# Substitutions in a minibinder against a DUF1330 protein

The surface covered by the binder belonged to a DUF1330 domain-containing protein from Gammaproteobacteria. It spanned helical, strand and loop segments, and mixed aliphatic and aromatic side chains with polar and charged ones.

Target sequence: MKALMIIQASITDLEKFKAYSAKAPSVVQQFGGKYVCIRTESEQLEGDNDSRKIVISEWPSMDAARKFWHSHEYQEIKKLRKDAATINVYLVEKN

Starting binder, 86 residues: SDEEKRRQLRRPIRRNLKKIAKEAKKDDRFDKESVKRMEEAAKEKDKEKAVDEMVDIFMEIIEEKEKKGEKGAFEGLMMWFLLLNN

Folding the sequences together gives this model.
Amino acid sequence: MKALMIIQASITDLEKFKAYSAKAPSVVQQFGGKYVCIRTESEQLEGDNDSRKIVISEWPSMDAARKFWHSHEYQEIKKLRKDAATINVYLVEKN
Amino acid sequence: SDEEKRRQLRRPIRRNLKKIAKEAKKDDRFDKESVKRMEEAAKEKDKEKAVDEMVDIFMEIIEEKEKKGEKGAFEGLMMWFLLLNN
Repeated sequence: MKALMIIQASITDLEKFKAYSAKAPSVVQQFGGKYVCIRTESEQLEGDNDSRKIVISEWPSMDAARKFWHSHEYQEIKKLRKDAATINVYLVEKN
Repeated sequence: SDEEKRRQLRRPIRRNLKKIAKEAKKDDRFDKESVKRMEEAAKEKDKEKAVDEMVDIFMEIIEEKEKKGEKGAFEGLMMWFLLLNN
């Protein structure tokens, strides 16, 4: 079953985050993921104000997404975004 | 497809037309020749023609990266544009 990785991010250090963003897509693709949503704008329809940016990637399985997340390759580039954003990341199995 | 990538590039390019060259100059992923071409495209008075020229520049960058075996070149640029609207 495919999985979705859902990222909500508020960027606090743009230059540091740019370094991360330059490398992340290649590693995602290396581990079998693909971005299904990269949008500059989202429309909030309900709830407390939340202006965080939304990025969604799709993975061939929960295990593939976990392997990417825990990989040496991803963990090294993740350091590039330390203290550069407030980020929530969710992994959910797709029906 | 190249046509789908061109279509998706138009909106972020149009939105950021005034600052693309300036921000690209600060970023090591873009060589000096590409930045120079972006600067020239930004001088175009016809906004839609400027957008067309910018799309061509970015498509060439993507194609060159793909020929060198880089994965996710298009998505990396879409992410870069996401950051310009911060």

All structures and outcomes came from computation, and none from experiment. Each round made substitutions in the baseline, meaning the best binder so far, and only a predicted improvement was carried forward.

## Round 1: isoleucine in place of Asp27, methionine in place of Leu84

Binder Asp27 lay in a loop and Leu84 in helix 5. The starting design could not be placed reliably on the target, so neither had known partners. Predicted affinity for the variant went down. Its placement was also uncertain, leaving the loss unexplained.

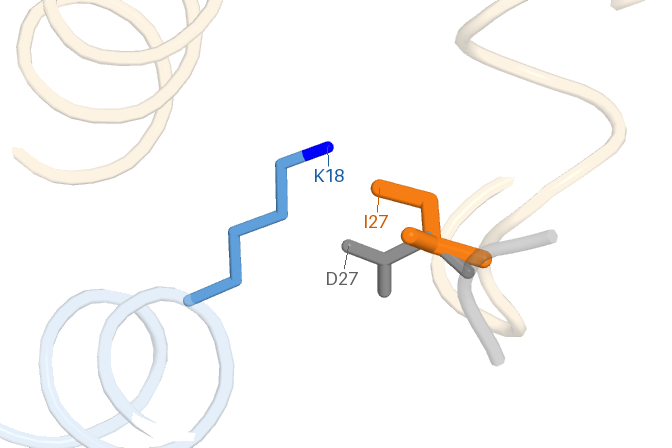
Isoleucine (orange, new) in place of binder Asp27 (gray, old), with target Lys18 (blue). The close-ups each come from a single predicted structure, whose polar contacts are dashed; the description keeps to bonds found in a majority of the models.

## Round 2: tyrosine in place of Arg15

Arg15, in binder helix 1, had no assignable contacts. Relative to the baseline, tyrosine made the modelled interaction neither appreciably stronger nor weaker. Trading a positive charge for an aromatic ring left the binding mode unresolved.

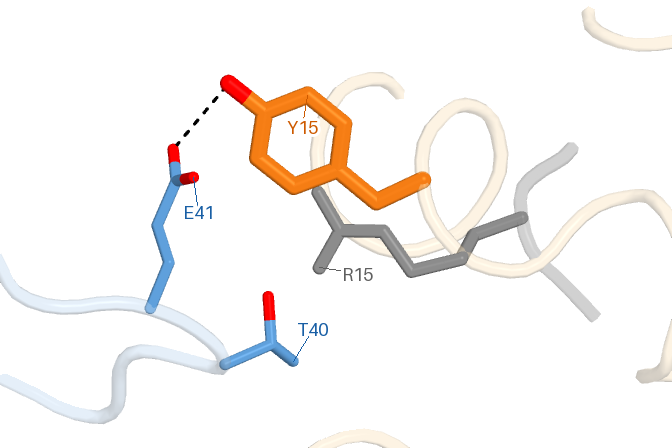
Tyrosine in place of Arg15, with target Thr40 and Glu41.

## Round 3: glutamine in place of Glu23, glutamate in place of Arg29, asparagine in place of Lys71

Binder Glu23 sat in helix 2 and the other two in loops, all without established partners. The computed interaction was essentially undisturbed by these substitutions. Asn71 rested against target Gln29, Gln23 grazed target Glu15 and Lys18, and binder Glu29 found no lasting partner. Such light polar contacts probably buried too little surface to help.

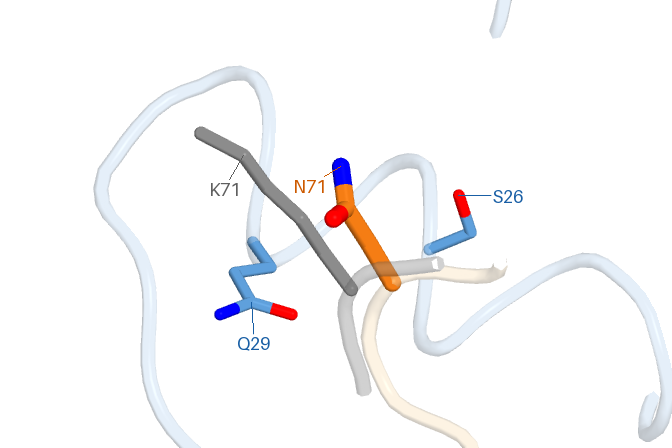
Asparagine in place of Lys71, with target Ser26 and Gln29.

## Round 4: tyrosine in place of Glu75, isoleucine in place of Met79, leucine in place of Asn85

All three belonged to binder helix 5, whose baseline contacts were still undefined. The variant was predicted to keep roughly the baseline's affinity. Tyr75 met target Pro25 and Tyr35, Ile79 met target Tyr35 and Ile38, and Leu85 made no persistent contact. Simply reaching this hydrophobic patch was apparently insufficient.

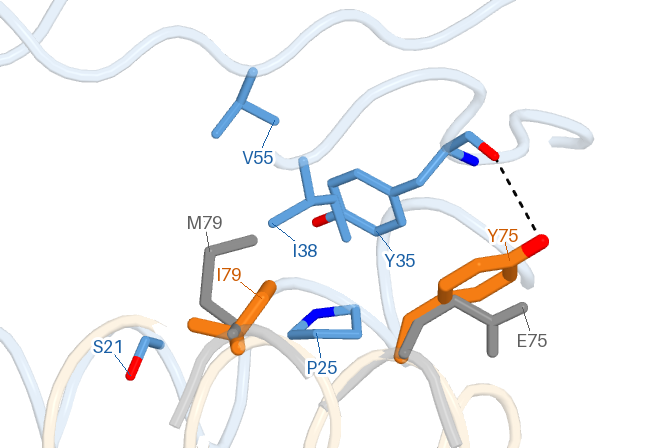
Isoleucine in place of Met79 and tyrosine in place of Glu75, with target Pro25, Tyr35 and Ile38.

## Round 5: tyrosine in place of Lys71, arginine in place of Gly72

These neighbors in a binder loop had no defined partners. For this variant, expected affinity relative to the baseline fell. No dependable complex emerged to explain why, although glycine permits backbone turns that arginine adopts less easily.

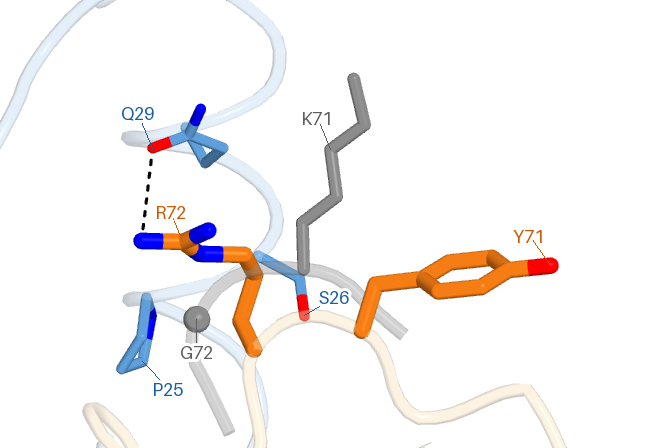
Arginine in place of Gly72 and tyrosine in place of Lys71, with target Pro25, Ser26 and Gln29.

## Round 6: asparagine in place of Lys71, serine in place of Met79

Both original binder side chains were long and flexible, with contacts unknown. With the shorter pair in place, the binder underperformed the baseline in predicted affinity. Its position was unresolved, though serine may have offered too little nonpolar surface. The starting design remained the baseline.

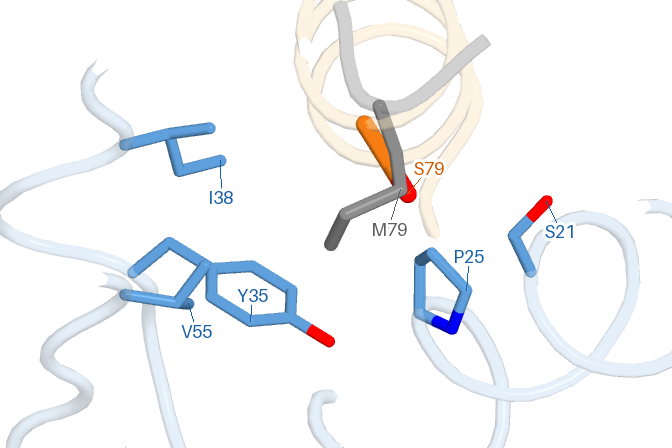
Serine in place of Met79, with target Pro25, Tyr35 and Ile38.

## Round 7: tryptophan in place of Met79

Binder Met79, still without known partners, was changed alone. Predicted affinity for the tryptophan variant went up, and it became the baseline. Trp79 nestled against target Phe17, Ser21, Pro25, Tyr35 and Val55, and hydrogen-bonded to Tyr35. Its broad, rigid indole ring probably anchored the binder by filling space between the target's helix and strands.

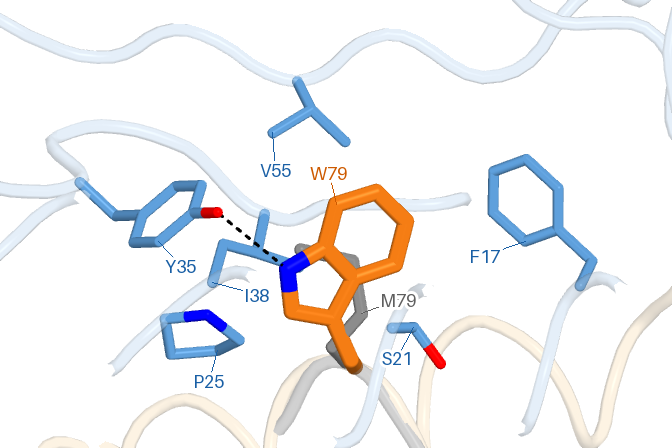
Tryptophan in place of Met79, with target Phe17, Ser21, Pro25, Tyr35 and Val55.

## Round 8: lysine in place of Glu75, methionine in place of Leu83

These binder residues flanked Trp79, one helical turn to either side. Glu75 touched target Pro25, Tyr35 and Ile38, while Leu83 touched target Ile11, Leu14, Phe17 and Lys18. Relative to the baseline, the pair made the predicted interaction far weaker. The binder no longer had a reliable placement. The charge reversal, the more flexible methionine or both could have unsettled the helix's fit.

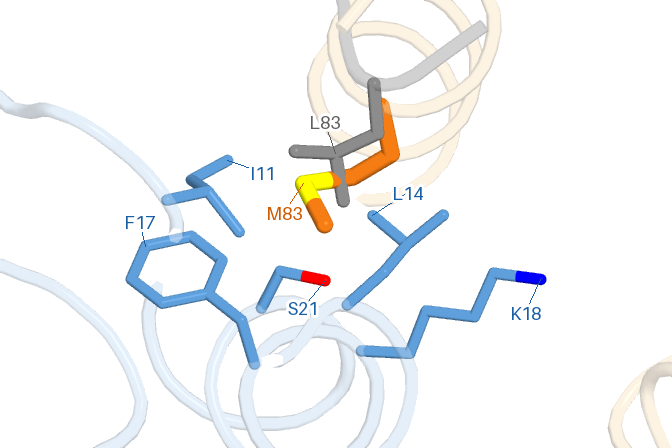
Methionine in place of Leu83, with target Ile11, Leu14, Phe17 and Lys18.

## Round 9: lysine in place of Arg11, asparagine in place of Lys71, histidine in place of Leu82

Binder Arg11, in helix 1, lay near the similarly charged target Arg39. Lys71 touched target Ser26 and Gln29, and Leu82, in helix 5, touched target Ile38, Arg39 and Lys53. Due to the three substitutions, the modelled interaction was reinforced, and all were kept.

Binder Lys11 formed a salt bridge with target Glu41, which binder Arg15 gave up. Asn71 retained both partners, and His82 met target Ile38, Arg39 and Thr40. Binder Trp79 and Leu83 also reached target Arg39, although Met78 lost target Ile38 and Leu83 lost target Phe17. Relief of charge repulsion plausibly contributed, but no substitution was isolated.

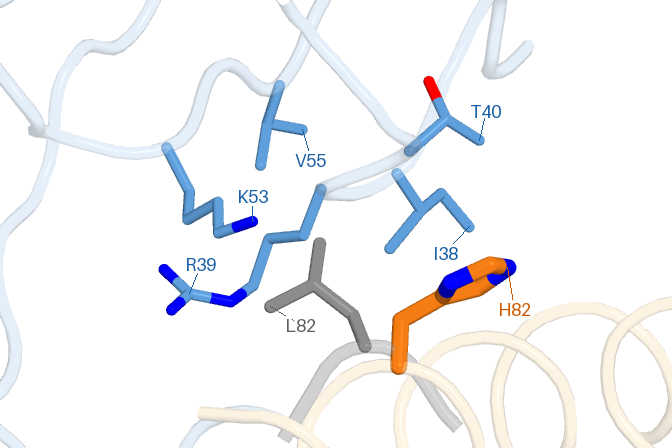
Histidine in place of Leu82, with target Ile38, Arg39, Thr40 and Lys53.

## Round 10: aspartate in place of Glu75, tyrosine in place of Trp79

Binder Glu75 lay against target Pro25 and Tyr35, while Trp79 occupied its pocket, which now included target Ile38 and Arg39. The variant was predicted to lose affinity. Asp75 kept the same partners, but Tyr79 lost target Tyr35 and Val55, along with the hydrogen bond. The smaller ring probably filled the pocket less well, and new contacts from binder Arg29 to target Ala22 and binder Leu83 to target Phe17 did not compensate.

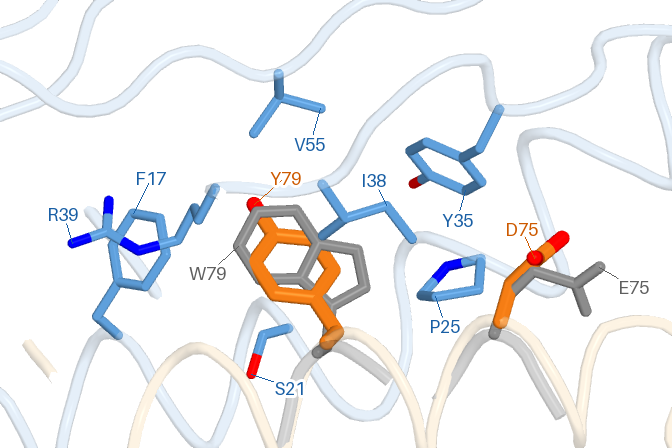
Tyrosine in place of Trp79 and aspartate in place of Glu75, with target Pro25, Tyr35 and Val55.

## Round 11: leucine in place of Asn71, alanine in place of Glu75

Binder Asn71 touched target Ser26 and Gln29, and Glu75 still touched target Pro25 and Tyr35. For this variant, computed affinity relative to the baseline rose, and both substitutions were carried forward. Leu71 added target Gln30, while Ala75 preserved both contacts despite its size. Leucine may have covered more surface, and alanine may have avoided the cost of stripping water from a carboxylate.

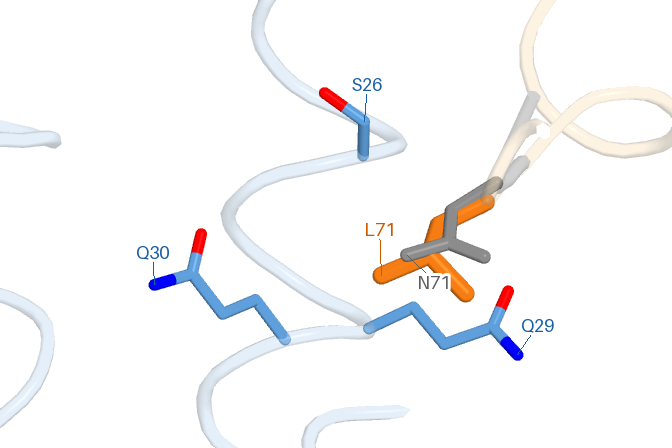
Leucine in place of Asn71, with target Ser26, Gln29 and Gln30.

## Round 12: glutamine in place of Trp79, tyrosine in place of Asn86

Binder Trp79 filled its pocket, whereas the terminal Asn86 only brushed target Ile11, Leu14 and Arg39. With both substitutions in place, the binder was predicted to underperform the baseline by a wide margin. Gln79 hydrogen-bonded to target Tyr35 but packed against only Pro25 and Ile38. Tyr86 met target Ile11, Leu14 and Lys53 and hydrogen-bonded to the Ile11 backbone. These bonds apparently could not replace the indole's buried surface.

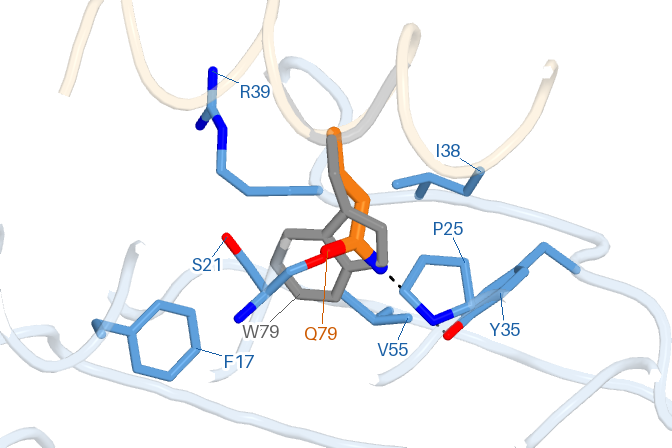
Glutamine in place of Trp79, with target Phe17, Pro25, Tyr35 and Ile38.

## Round 13: isoleucine in place of Leu83

Binder Leu83 leaned on target Lys18 and Arg39. Predicted affinity for the isoleucine variant went down. Ile83 kept target Lys18 and gained Leu14 and Phe17, but lost Arg39. Since the two side chains are isomers, shape was the likely cause: isoleucine branches closer to the backbone and suits a helix less well.

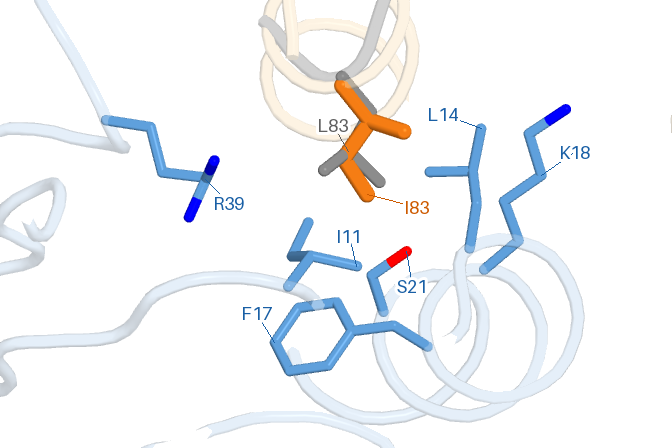
Isoleucine in place of Leu83, with target Leu14, Phe17, Lys18 and Arg39.

## Round 14: leucine in place of Trp79, threonine in place of Leu83

Binder Trp79 held the central pocket, with Leu83 alongside on target Lys18 and Arg39. Relative to the baseline, the substitutions made the computed interaction much weaker. No trustworthy binding mode remained, probably because shrinking both side chains removed too much hydrophobic surface.

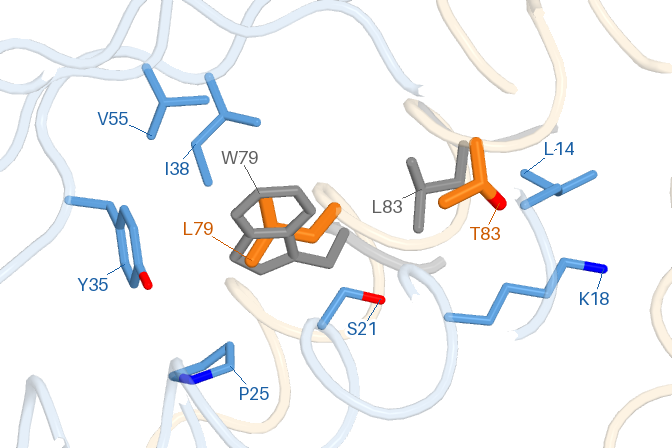
Leucine in place of Trp79 and threonine in place of Leu83, with target Lys18, Pro25 and Tyr35.

## Round 15: phenylalanine in place of Leu71, leucine in place of His82

Binder Leu71 covered target Ser26, Gln29 and Gln30, and His82 touched target Arg39 and Thr40. Due to these substitutions, the predicted interaction was severely undermined. Phe71 retained only target Gln29, while Leu82 met target Ile38, Arg39 and Lys53. Binder Arg15 and Met78 regained contacts, but Trp79 lost target Arg39. A poorly fitting ring or a shift of helix 5 could have been responsible.

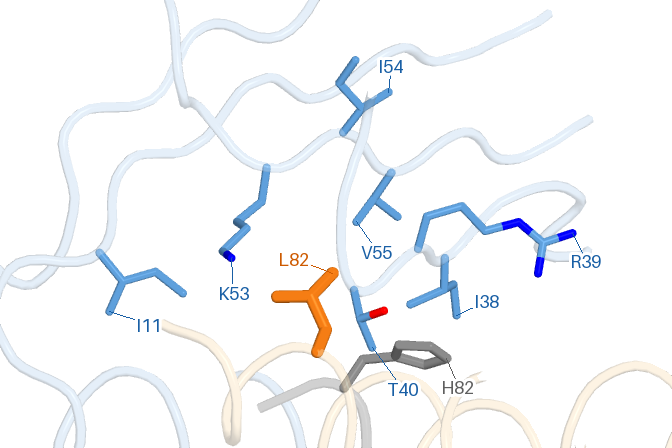
Leucine in place of His82, with target Ile38, Arg39, Thr40 and Lys53.

## Round 16: valine in place of His82, glutamate in place of Asn86

Binder His82 rested on target Arg39 and Thr40, and Asn86 skimmed target Ile11, Leu14 and Arg39. The variant was predicted to gain affinity and became the baseline. Val82 kept target Arg39, while Glu86 formed a salt bridge with that arginine and settled against target Ile11 and Leu14. The charge pair was a likely contributor, though valine's share was unknown. Binder Trp79 lost its hydrogen bond to target Tyr35, suggesting that this bond was dispensable.

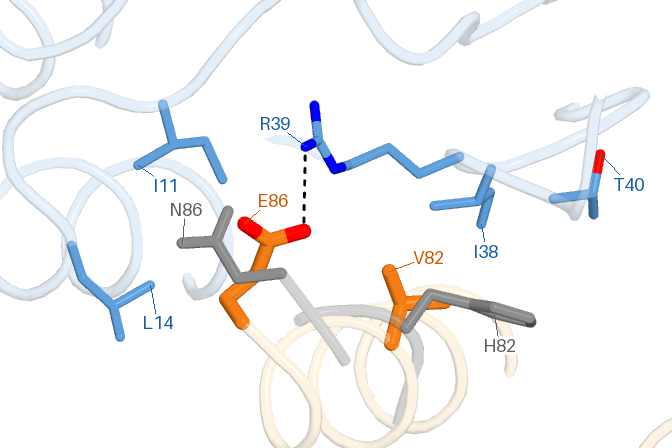
Glutamate in place of Asn86 and valine in place of His82, with target Ile11, Leu14 and Arg39.

## Round 17: arginine in place of Lys11, isoleucine in place of Phe81

By now binder Lys11 made no lasting target contact, and neither did Phe81 in helix 5. For this variant, expected affinity stayed about level with the baseline, which was retained. Ile81 remained off the interface, and binder Arg11 formed a salt bridge with target Glu41. That pair may have been too exposed to water to add much.

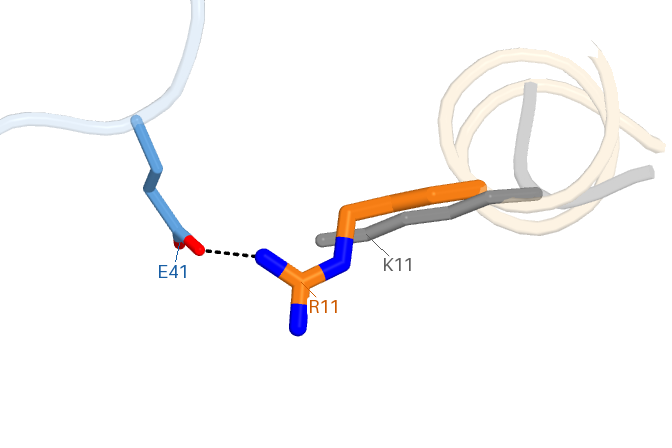
Arginine in place of Lys11, with target Glu41.

## Round 18: arginine in place of Lys11, phenylalanine in place of Trp80

Neither binder Lys11 nor Trp80, in helix 5, consistently touched the target. With these substitutions in place, the binder greatly underperformed the baseline in predicted affinity. Neither replacement engaged the target steadily, so contacts did not explain the loss. Because Arg11 had been tolerated in the previous round, one possibility was that Trp80 supported the binder's own fold.

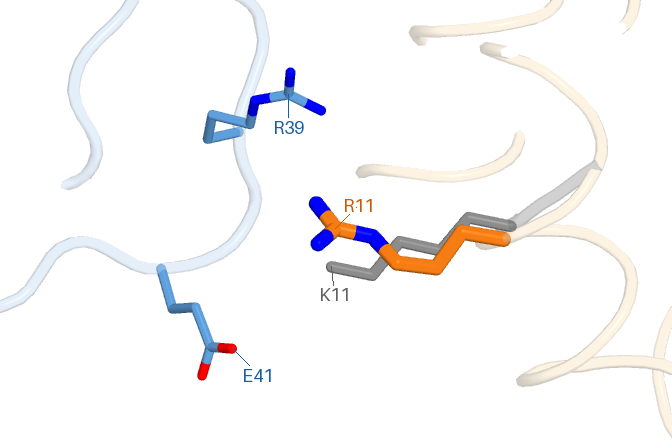
Arginine in place of Lys11, with target Arg39 and Glu41.

## Round 19: glutamine in place of Glu86

Binder Glu86 lay against target Ile11 and Leu14 and paired with target Arg39. Predicted affinity for the glutamine variant went down sharply. Gln86 kept both nonpolar contacts but lost the salt bridge, and binder Trp79 lost target Tyr35. New contacts from binder Arg15 to target Glu41 and binder Leu83 to target Leu14 did not make up the difference. As glutamine nearly matches glutamate in shape, the missing charge was the likeliest cause.

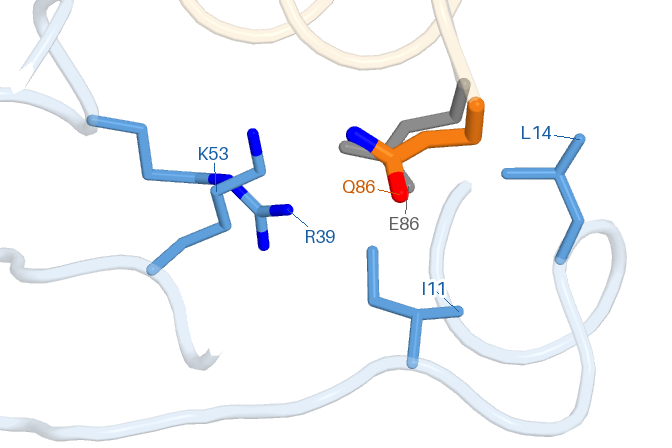
Glutamine in place of Glu86, with target Ile11, Leu14 and Arg39.

## The resulting design and what the target favored

The best design came from round 16. It had a confidently modelled interface and far surpassed the start in predicted binding, carrying Lys11, Leu71, Ala75, Trp79, Val82 and Glu86.

Final binder: SDEEKRRQLRKPIRRNLKKIAKEAKKDDRFDKESVKRMEEAAKEKDKEKAVDEMVDIFMEIIEEKEKKGELGAFAGLMWWFVLLNE

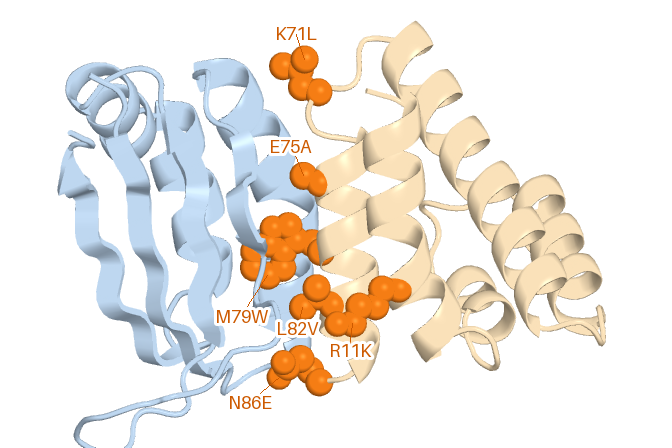
The whole final complex, with the target pale blue, the binder pale orange and side chains that differ from the start as orange spheres.

The predictions favored an interface built on binder helix 5 and its adjoining loops. The clearest preferences were tryptophan at position 79, filling the pocket around target Phe17, Pro25, Tyr35, Ile38 and Val55, and a negatively charged glutamate at 86, paired with target Arg39. Leucine at 83, beside target Lys18, was preferred to isoleucine.

Other binder preferences rested on combined substitutions and were less certain: leucine at 71 over target Ser26, Gln29 and Gln30, a small alanine at 75 against target Pro25 and Tyr35, and a compact valine at 82 on target Arg39. The predictions also favored retaining binder Gly72, whose backbone hydrogen-bonded to target Gln29, and Trp80, despite its lack of target contacts. They argued tentatively against aromatic rings at binder position 71, and more firmly against branching near the backbone at 83, shrinking the tryptophan at 79 or neutralizing the charge at 86.